# Side-chain changes in a nanobody against a peptidase M15A domain

The surface this nanobody covers on its target, a peptidase M15A C-terminal domain-containing protein, has three main parts. One helix presents glutamates and a lysine. A second helix ends in leucines and a lysine, followed by a glycine. Beside them runs a loop of arginine, aspartate, threonines and proline. None of the binders here has been made or assayed, and all structures and outcomes are computed.

Target sequence: MGITVKYFKREEFNCTHTNNNGMDDVFLEKLDELREACGFPFVITSGYRDPSHPNEVNKEKPGTHSQGIACDIRVRNGVERMNIVHEALKLGFGGIGVARSFVHVDNRDTTPVMWTYS

Starting nanobody: DVQLVESGGGLVQPGGSLRLSCAASGFTVSIRFMSWFRQAPGKEREFIGAIQRYFGFTEYADSEKGRFTISRDNSKNTLYLQMNSLRPEDTAVYYCAAGGGFRLFRVEGFDYWGQGTLVTVSS

The predicted pose of the binder on its target:
Amino acid sequence: MGITVKYFKREEFNCTHTNNNGMDDVFLEKLDELREACGFPFVITSGYRDPSHPNEVNKEKPGTHSQGIACDIRVRNGVERMNIVHEALKLGFGGIGVARSFVHVDNRDTTPVMWTYS
Amino acid sequence: DVQLVESGGGLVQPGGSLRLSCAASGFTVSIRFMSWFRQAPGKEREFIGAIQRYFGFTEYADSEKGRFTISRDNSKNTLYLQMNSLRPEDTAVYYCAAGGGFRLFRVEGFDYWGQGTLVTVSS
């Protein structure tokens, strides 16, 4: 089932290795809401990853990017980082990963978790 | 199976208070919000507010600011709606809802619904 999202085209989430797109529609709707709440344009630095993707190929189980329920959003400063984290918590994203230059959000089916990247 | 059962509705005079309850069971970890909606005669279901299951953040419709409070019991299986300073226009069927996905707290964001409890505010 296709859905209409306001701020994104599916091609923004294509796997950089294969150019395939397995993004989940419910996740994209939730991301649209996050973008609306944050009020600034998002640059998607990582979206869908095929199981053959170099970062996925050795995994025993598909990661959230391979499931199409995650993306990484570029942050250029602490204000953008804080805004995304704050609104993602309010919207109930299941996973939030915080890096120096991006924030990872996902819709994982577990109790909520936040982590940092080295 | 997910079940939501509202109770506590009834007849109340203007200016009065009423506390609604919603007994919940069967939730999976992916259900992240519990919410109250209401439906007045001849109108569509209207969002009142929601509470985030895991962290307890609350959100209220702009129109409900200050009079209504959403809370939970210690087990987090019962949702409450405390309604104060009630007015005749608050007359409606009040619904408890739950979901893991939502679209700015619209009905489409909630997968599970109770049967509703009637609140009538009249002299």

Numbering is sequential along each chain and follows no antibody scheme. Target residues are always labelled as such, and all others belong to the binder.

In the starting model, CDR1 lies against target loop residues R108 to T110 and rests F33 on target L91 and G92. CDR2 meets target L89, T111 and P112, while CDR3 faces target E29 and E33. Each variant is built on the baseline, meaning the best design so far, and compared with it.

Variant 1. Introduced into CDR2, F55E gives a lower predicted affinity. In the baseline, F55 lies against target P112, a natural pairing of an aromatic ring with a nonpolar proline ring. Glutamate offers less nonpolar surface and is costly to take out of water, which probably explains the loss, although the variant cannot be placed reliably on the target. F55 stays.

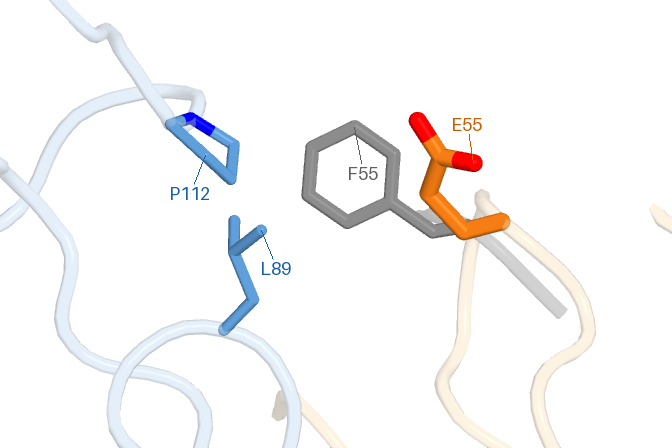
F55E overlaid on the earlier design's pose, with the old side chain in gray, the new one in orange, and target L89 and P112 in blue. Dashes in these pictures mark polar contacts in a single prediction; the text goes by what most predictions agree on, which may be fewer bonds.

Variant 2. Binding after V29P/R32K, both in CDR1, is predicted to be stronger. V29 rested on target D109, whereas P29 rests on target T110, and neighboring S30 now sits against target D109 with a hydrogen bond between their backbones. R32 bonded to the backbone of target G92, R108 and T110, but lay near the like charge of target K30. K32 keeps the bond to target T110 and touches target G92 and P112 without that close approach. Reduced repulsion or a stiffer loop could be responsible, and both changes enter the baseline.

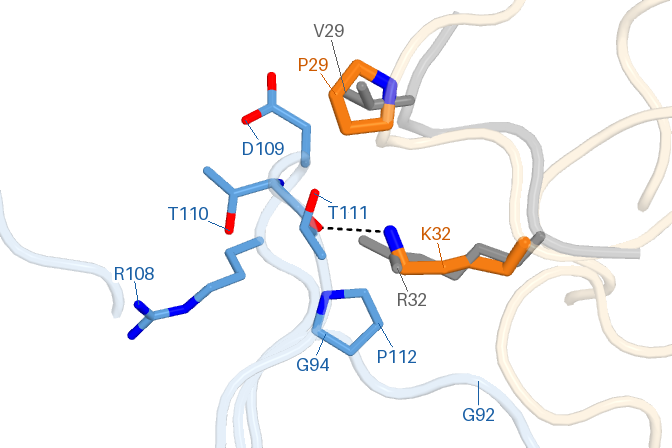
V29P and R32K beside target G92, G94 and the loop from R108 to P112.

Variant 3. A change is made to CDR2: Q52A. The predicted outcome for binding is a steep decline. Q52 only grazes target L89, K90 and G92 in the baseline, yet with alanine no dependable binding geometry emerges. Such light contacts do not account for so large an effect, though the side chain may fill space that a methyl group leaves empty. The change is dropped.

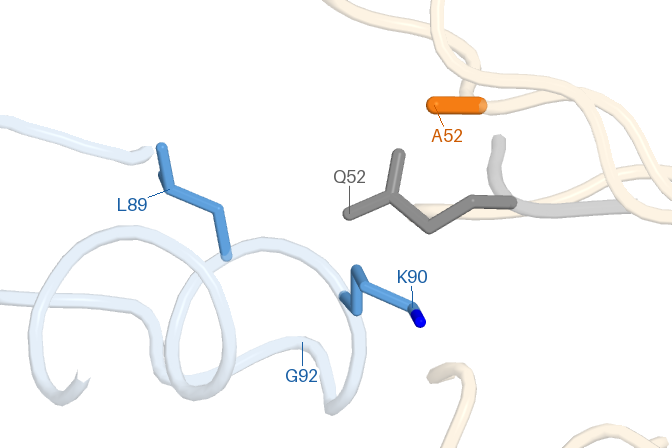
Q52A with target L89, K90 and G92.

Variant 4. Here P29V/K32R/R53K/Y54F is examined, and modelled binding is diminished by it. The variant restores the starting CDR1, alters R53, which has no lasting target contact, and removes the hydroxyl from Y54, which lies on target T111 and P112. Its own contacts are uncertain. The decline agrees with variant 2, but the CDR2 changes may contribute too. The baseline stands.

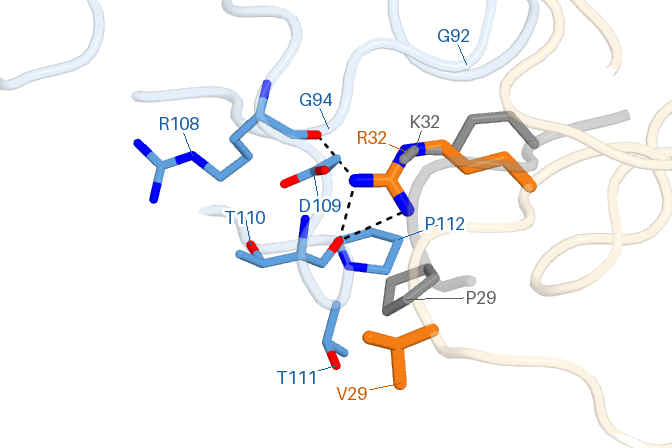
K32R and P29V near target G92, G94 and R108 to P112.

Variant 5. As far as binding the target goes, G109S is predicted to be highly beneficial. This CDR3 position makes no persistent contact as either glycine or serine, but its loop engages the target differently. The backbones of R103 and L104 give up their hydrogen bonds to target E33, which instead gains contact with F102 and a salt bridge with R103. Serine is less flexible than glycine, so it may act indirectly by favoring a different loop shape. S109 is carried forward.

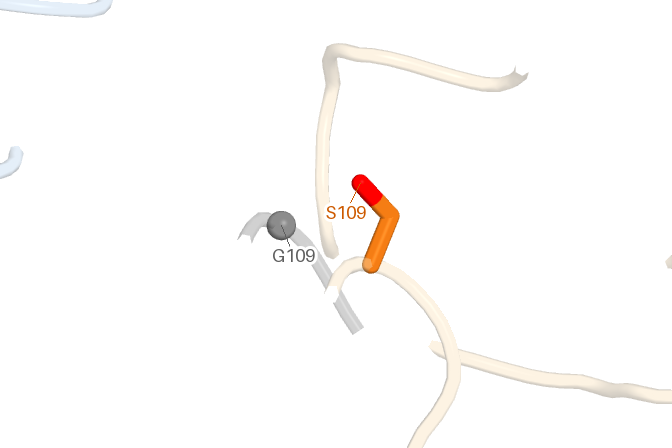
G109S, with no target residue near enough to be drawn.

Variant 6. With P29L/S30D/Y54R/R103G, binding is expected to fall sharply relative to the baseline. No trustworthy pose results, so only the old contacts offer clues. Glycine cannot replace the salt bridges from R103 to target E29 and E33, and D30 would bring a negative charge beside target D109. The contacts of P29 and Y54 along target T110 to P112 are also at risk. Any of these could matter, and none of the changes is kept.

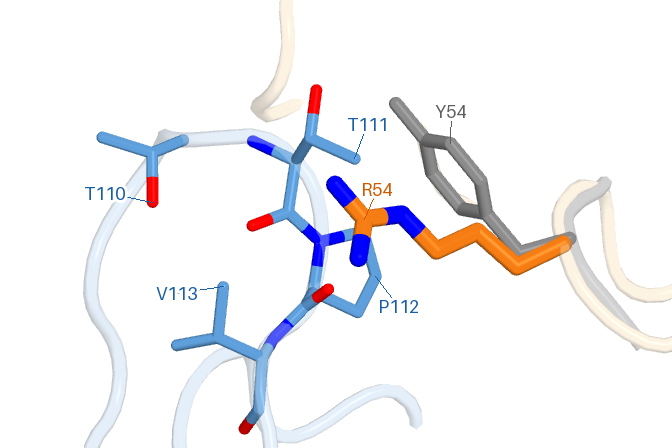
Y54R overlaid on the earlier design's pose, with target T110, T111, P112 and V113.

Variant 7. Introduced together, K32R/Q52N/R53V/E59Y give a computed affinity that is badly compromised. R32 adds hydrogen bonds to the backbone of target G92 and R108, and Y59 reaches target K90, where E59 had no steady partner. N52 only brushes the target, and V53 stays out of contact. Meanwhile Y54 loses target T111, and F102 leaves target E29 and E33 for target V26, with L104 settling on target E33. The new bonds apparently fail to make up for disturbed aromatic packing, and the variant is set aside.

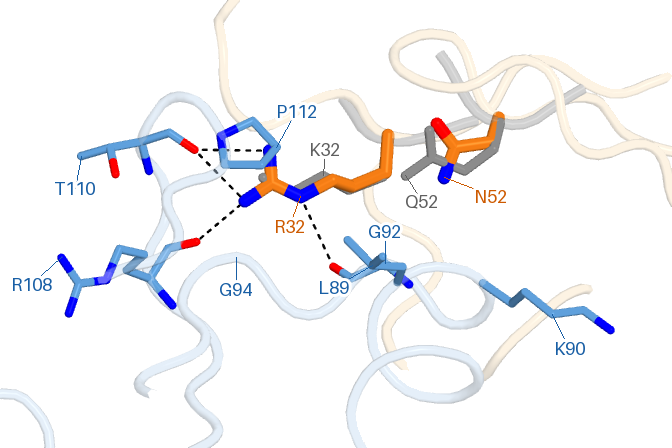
K32R and Q52N with target L89, K90, G92, R108, T110 and P112.

Variant 8. Binding after P29A/F57N/F102I/R103L is predicted to be much weaker. In the baseline, P29 touches target T110, F57 covers target L89 and K90, and F102 lies across target E29, K30 and E33 next to the R103 salt bridges. The variant has no well-defined pose. Stripping aromatic rings from both helices while removing a complementary charge is a plausible cause, though the effects cannot be separated. The baseline is retained.

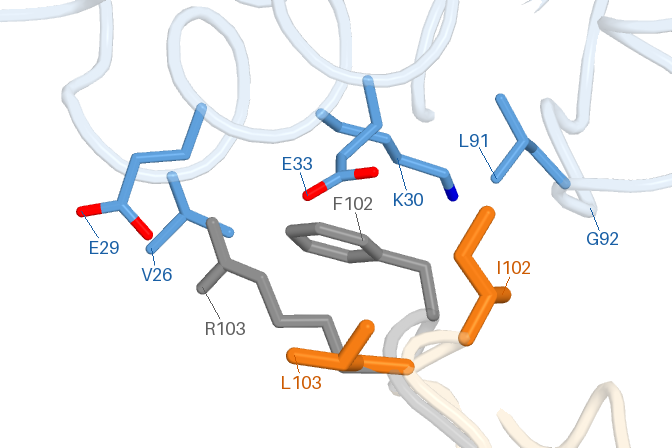
F102I and R103L overlaid on the earlier design's pose, with target V26, E29, K30 and E33.

Variant 9. A single change is made to CDR2: F57A. The computed outcome is a large decline in binding. Alanine lacks the ring that covered target L89 and K90, and the binder's placement becomes uncertain. Leucine and the hydrocarbon stem of lysine form a nonpolar patch that seems to need a sizeable partner. Because this change comes alone, the loss can be assigned to position 57, which remains phenylalanine.

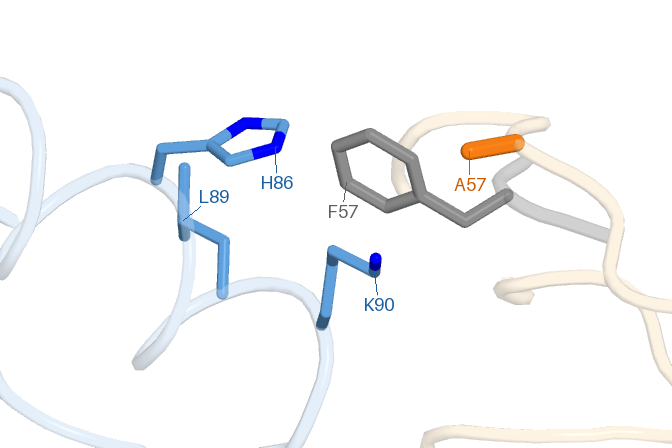
F57A with target H86, L89 and K90.

Variant 10. Here P29V/F33A/R53K/Y54F is examined, and predicted binding is greatly diminished. V29 and F54 keep their predecessors' contacts, and position 53 remains unengaged, but A33 no longer reaches target L91 and G92. Nearby, S30 lets go of target D109, K32 moves its hydrogen bond from target T110 to target R108, and Q52 bonds to the backbone of target K90. This suggests that the F33 ring helps seat CDR1, although other changes accompany its removal. All are discarded.

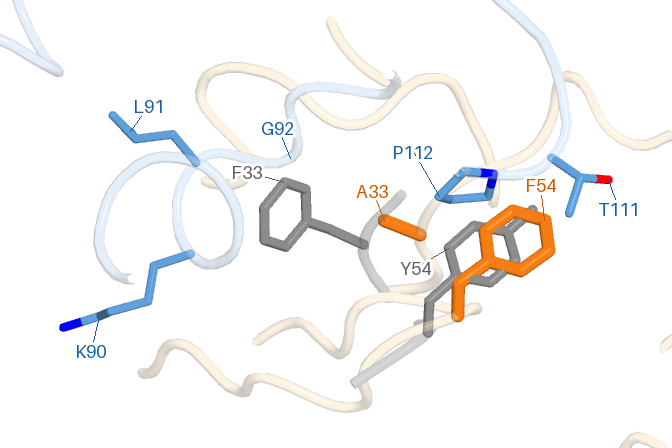
F33A and Y54F with target K90, L91, G92, T111 and P112.

Variant 11. For binding the target, P29L/F33M/Y54F/F102L is predicted to be severely detrimental. Methionine and leucine preserve the hydrophobic character of F33, on target L91 and G92, and of F102, on the helix bearing target E29. Neither has a flat ring, however, so shape may matter as well. With no reliable model of the complex and simultaneous changes at P29 and Y54, this remains a guess. The baseline is unchanged.

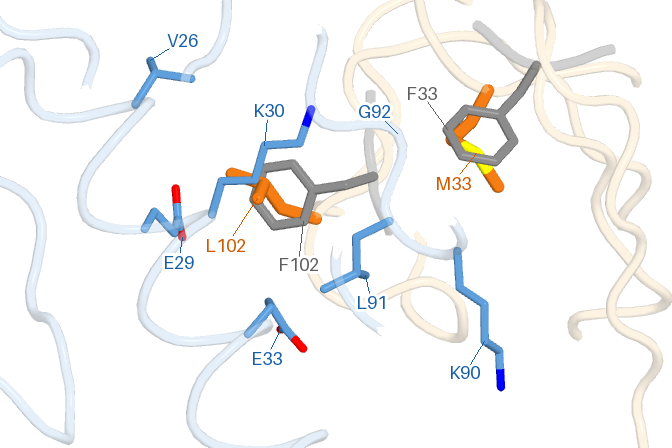
F33M and F102L with target V26, E29, K30, E33, L91 and G92.

Variant 12. Once P29F/Y54F is in place, binding is expected to drop far below the baseline. Both original residues lie along target T110 to P112, and the contacts of their replacements cannot be established. Phenylalanine at position 29 adds bulk and releases proline's backbone constraint, while at position 54 it removes a polar hydroxyl. Either could be at fault, and neither is adopted.

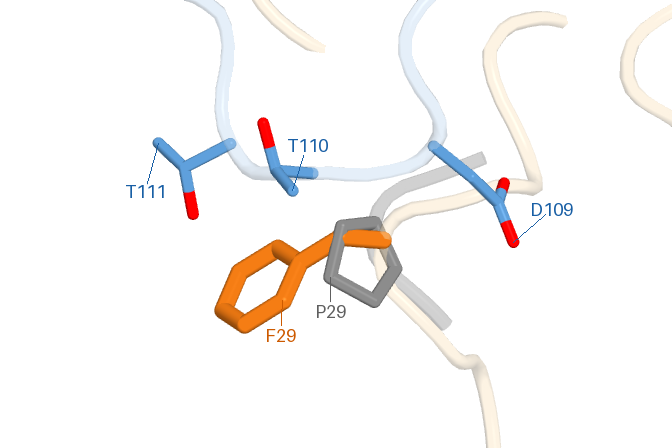
P29F with target D109, T110 and T111.

Variant 13. Introduced into the binder, Q52V/F102W/L104R/V107A gives an improved predicted affinity. V52 sits against target K90, which glutamine only skimmed, and F57 extends to target H86. W102 spans target E29, K30 and E33 as phenylalanine did, its larger ring perhaps covering their hydrocarbon stems more fully. R104 makes glancing contact with target K90 and L91, where leucine made none, and position 107 stays off the target. R103 loses its salt bridge to target E33. Better packing may outweigh that loss, but no single change can be credited. The whole set joins the baseline.

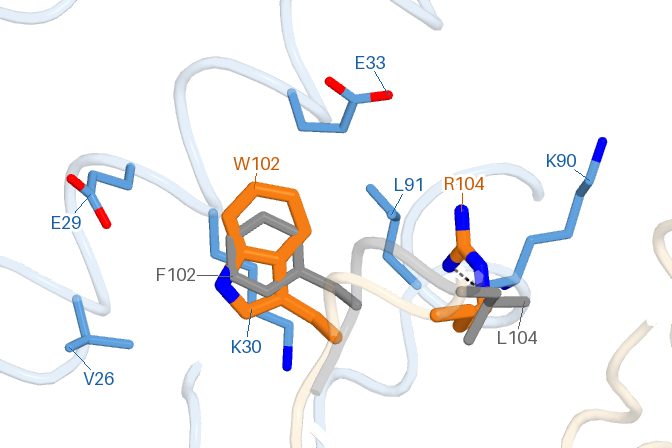
F102W and L104R with target V26, E29, K30, E33, K90 and L91.

Variant 14. Binding after K32R/V52Q/Y54F/W102F is computed to be far weaker. R32 regains its bonds to the backbone of target G92 and R108, and Q52 bonds to that of target L89 in place of valine's contact with target K90. However, F54 lacks contact with target T111, F57 loses target H86, and F102 lies on target V26 and K30, away from the glutamates. As in variant 7, added hydrogen bonds seem a poor trade for packing. The baseline holds.

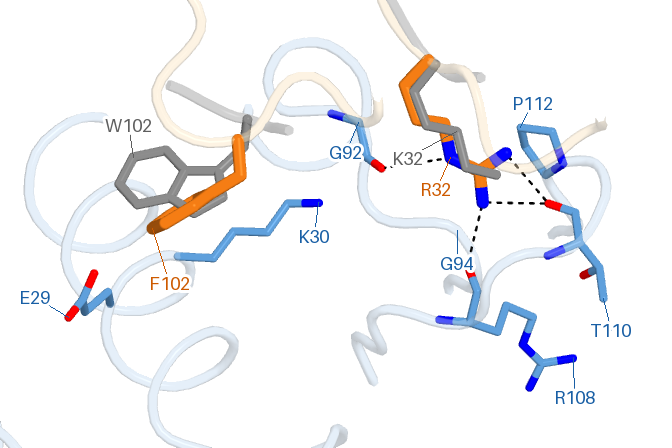
K32R and W102F with target E29, K30, G92, R108, T110 and P112.

Variant 15. A change is made to CDR3: W102D. The expected outcome for binding is a major decline. The broad ring across target E29, K30 and E33 gives way to a short, negative side chain close to both glutamates. R103 gains a backbone hydrogen bond to target E33, while F57 slips off target H86. Lost packing and charge repulsion probably act together, and W102 is kept.

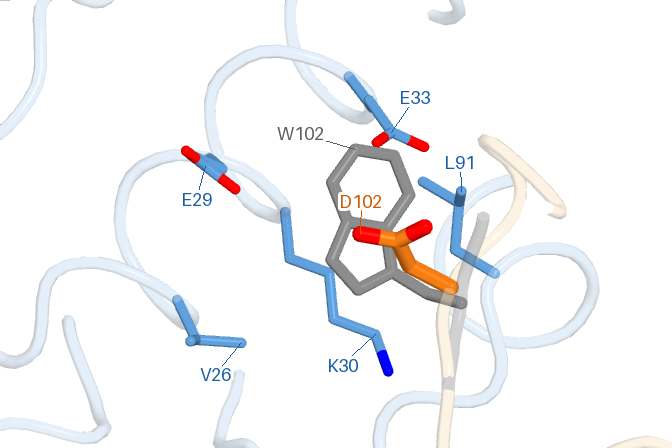
W102D with target V26, E29, K30, E33 and L91.

Variant 16. Here F33V/Y54F is examined, and modelled binding is strongly diminished. F54 still lies on target T111 and P112, but V33 falls short of target L91 and G92. Farther away, F57 loses target H86 and W102 loses target E33, while K32 gains a bond to the backbone of target R108. The resemblance to variant 10 points to the smaller residue at position 33, but both variants also carry Y54F. Neither change is retained.

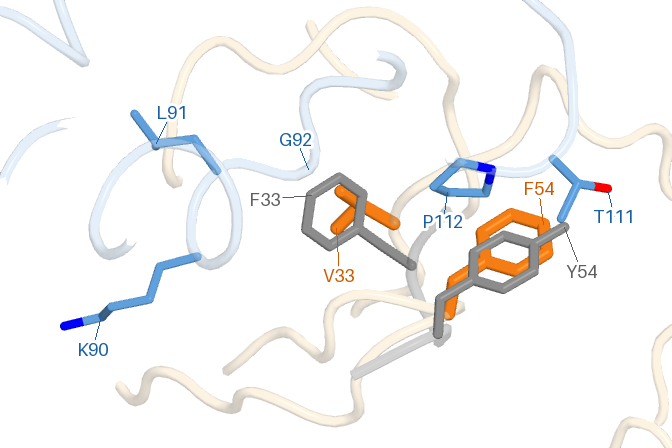
F33V and Y54F with target K90, L91, G92, T111 and P112.

Variant 17. As far as binding goes, S30R/F57H is predicted to be very detrimental. R30 holds target D109 much as serine did, as expected for a hydrogen bond made through the backbone. H57 keeps target K90 but loses target H86 and L89, and W102 loses target E29. The smaller, more polar histidine is the likelier cause, in line with variant 9, although R30 may contribute. The baseline stays as it is.

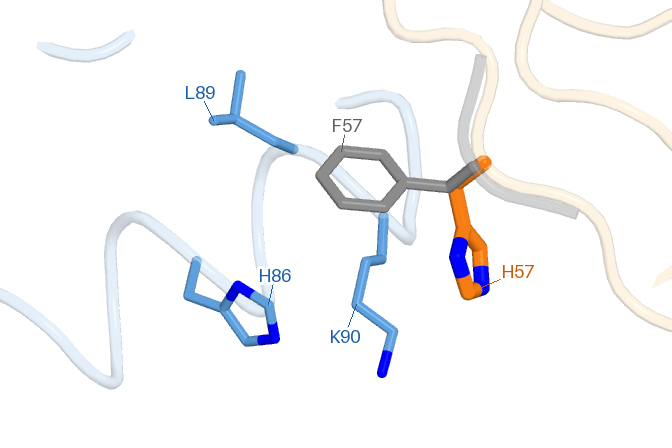
F57H with target H86, L89 and K90.

The best design overall is variant 13, which carries V29P/R32K/Q52V/F102W/L104R/V107A/G109S relative to the start. It is predicted to bind far better than the starting nanobody, and its interface is modelled with confidence.

Final sequence: DVQLVESGGGLVQPGGSLRLSCAASGFTPSIKFMSWFRQAPGKEREFIGAIVRYFGFTEYADSEKGRFTISRDNSKNTLYLQMNSLRPEDTAVYYCAAGGGWRRFRAESFDYWGQGTLVTVSS

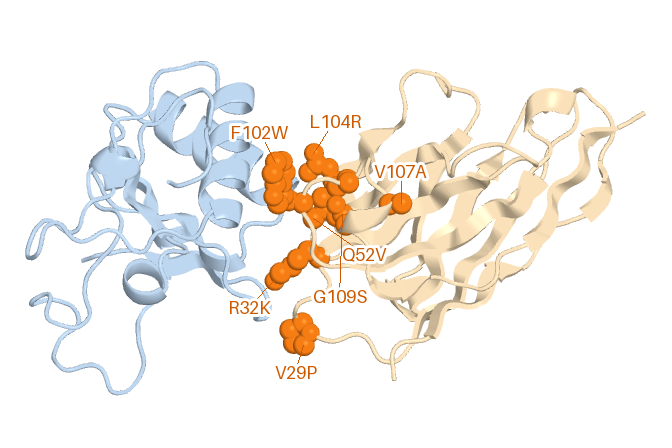
The final complex, with the target in pale blue, the binder in pale orange and the side chains that differ from the start as orange spheres.

Against this target, the predictions favor aromatic side chains on both helices and the adjacent loop. Single changes support F55 on target L89 and P112, F57 on target H86, L89 and K90, and a large ring such as W102 across target E29, K30 and E33. Combined changes give less direct support to F33 on target L91 and G92, Y54 on target T111 and P112, and a compact nonpolar V52 on target K90. In CDR1 the favored arrangement is P29 with K32, where S30 and K32 bond to the backbone of target D109 and T110 respectively. Away from the contact surface, serine is preferred to glycine at binder position 109.

The predictions argue against acidic residues at positions 55 and 102, alanine at 52 or 57, and probably any loss of the ring at 33. Every variant containing Y54F or K32R also fares worse, although neither change appears alone. Above all, they favor keeping the aromatic packing intact over adding hydrogen bonds at its expense.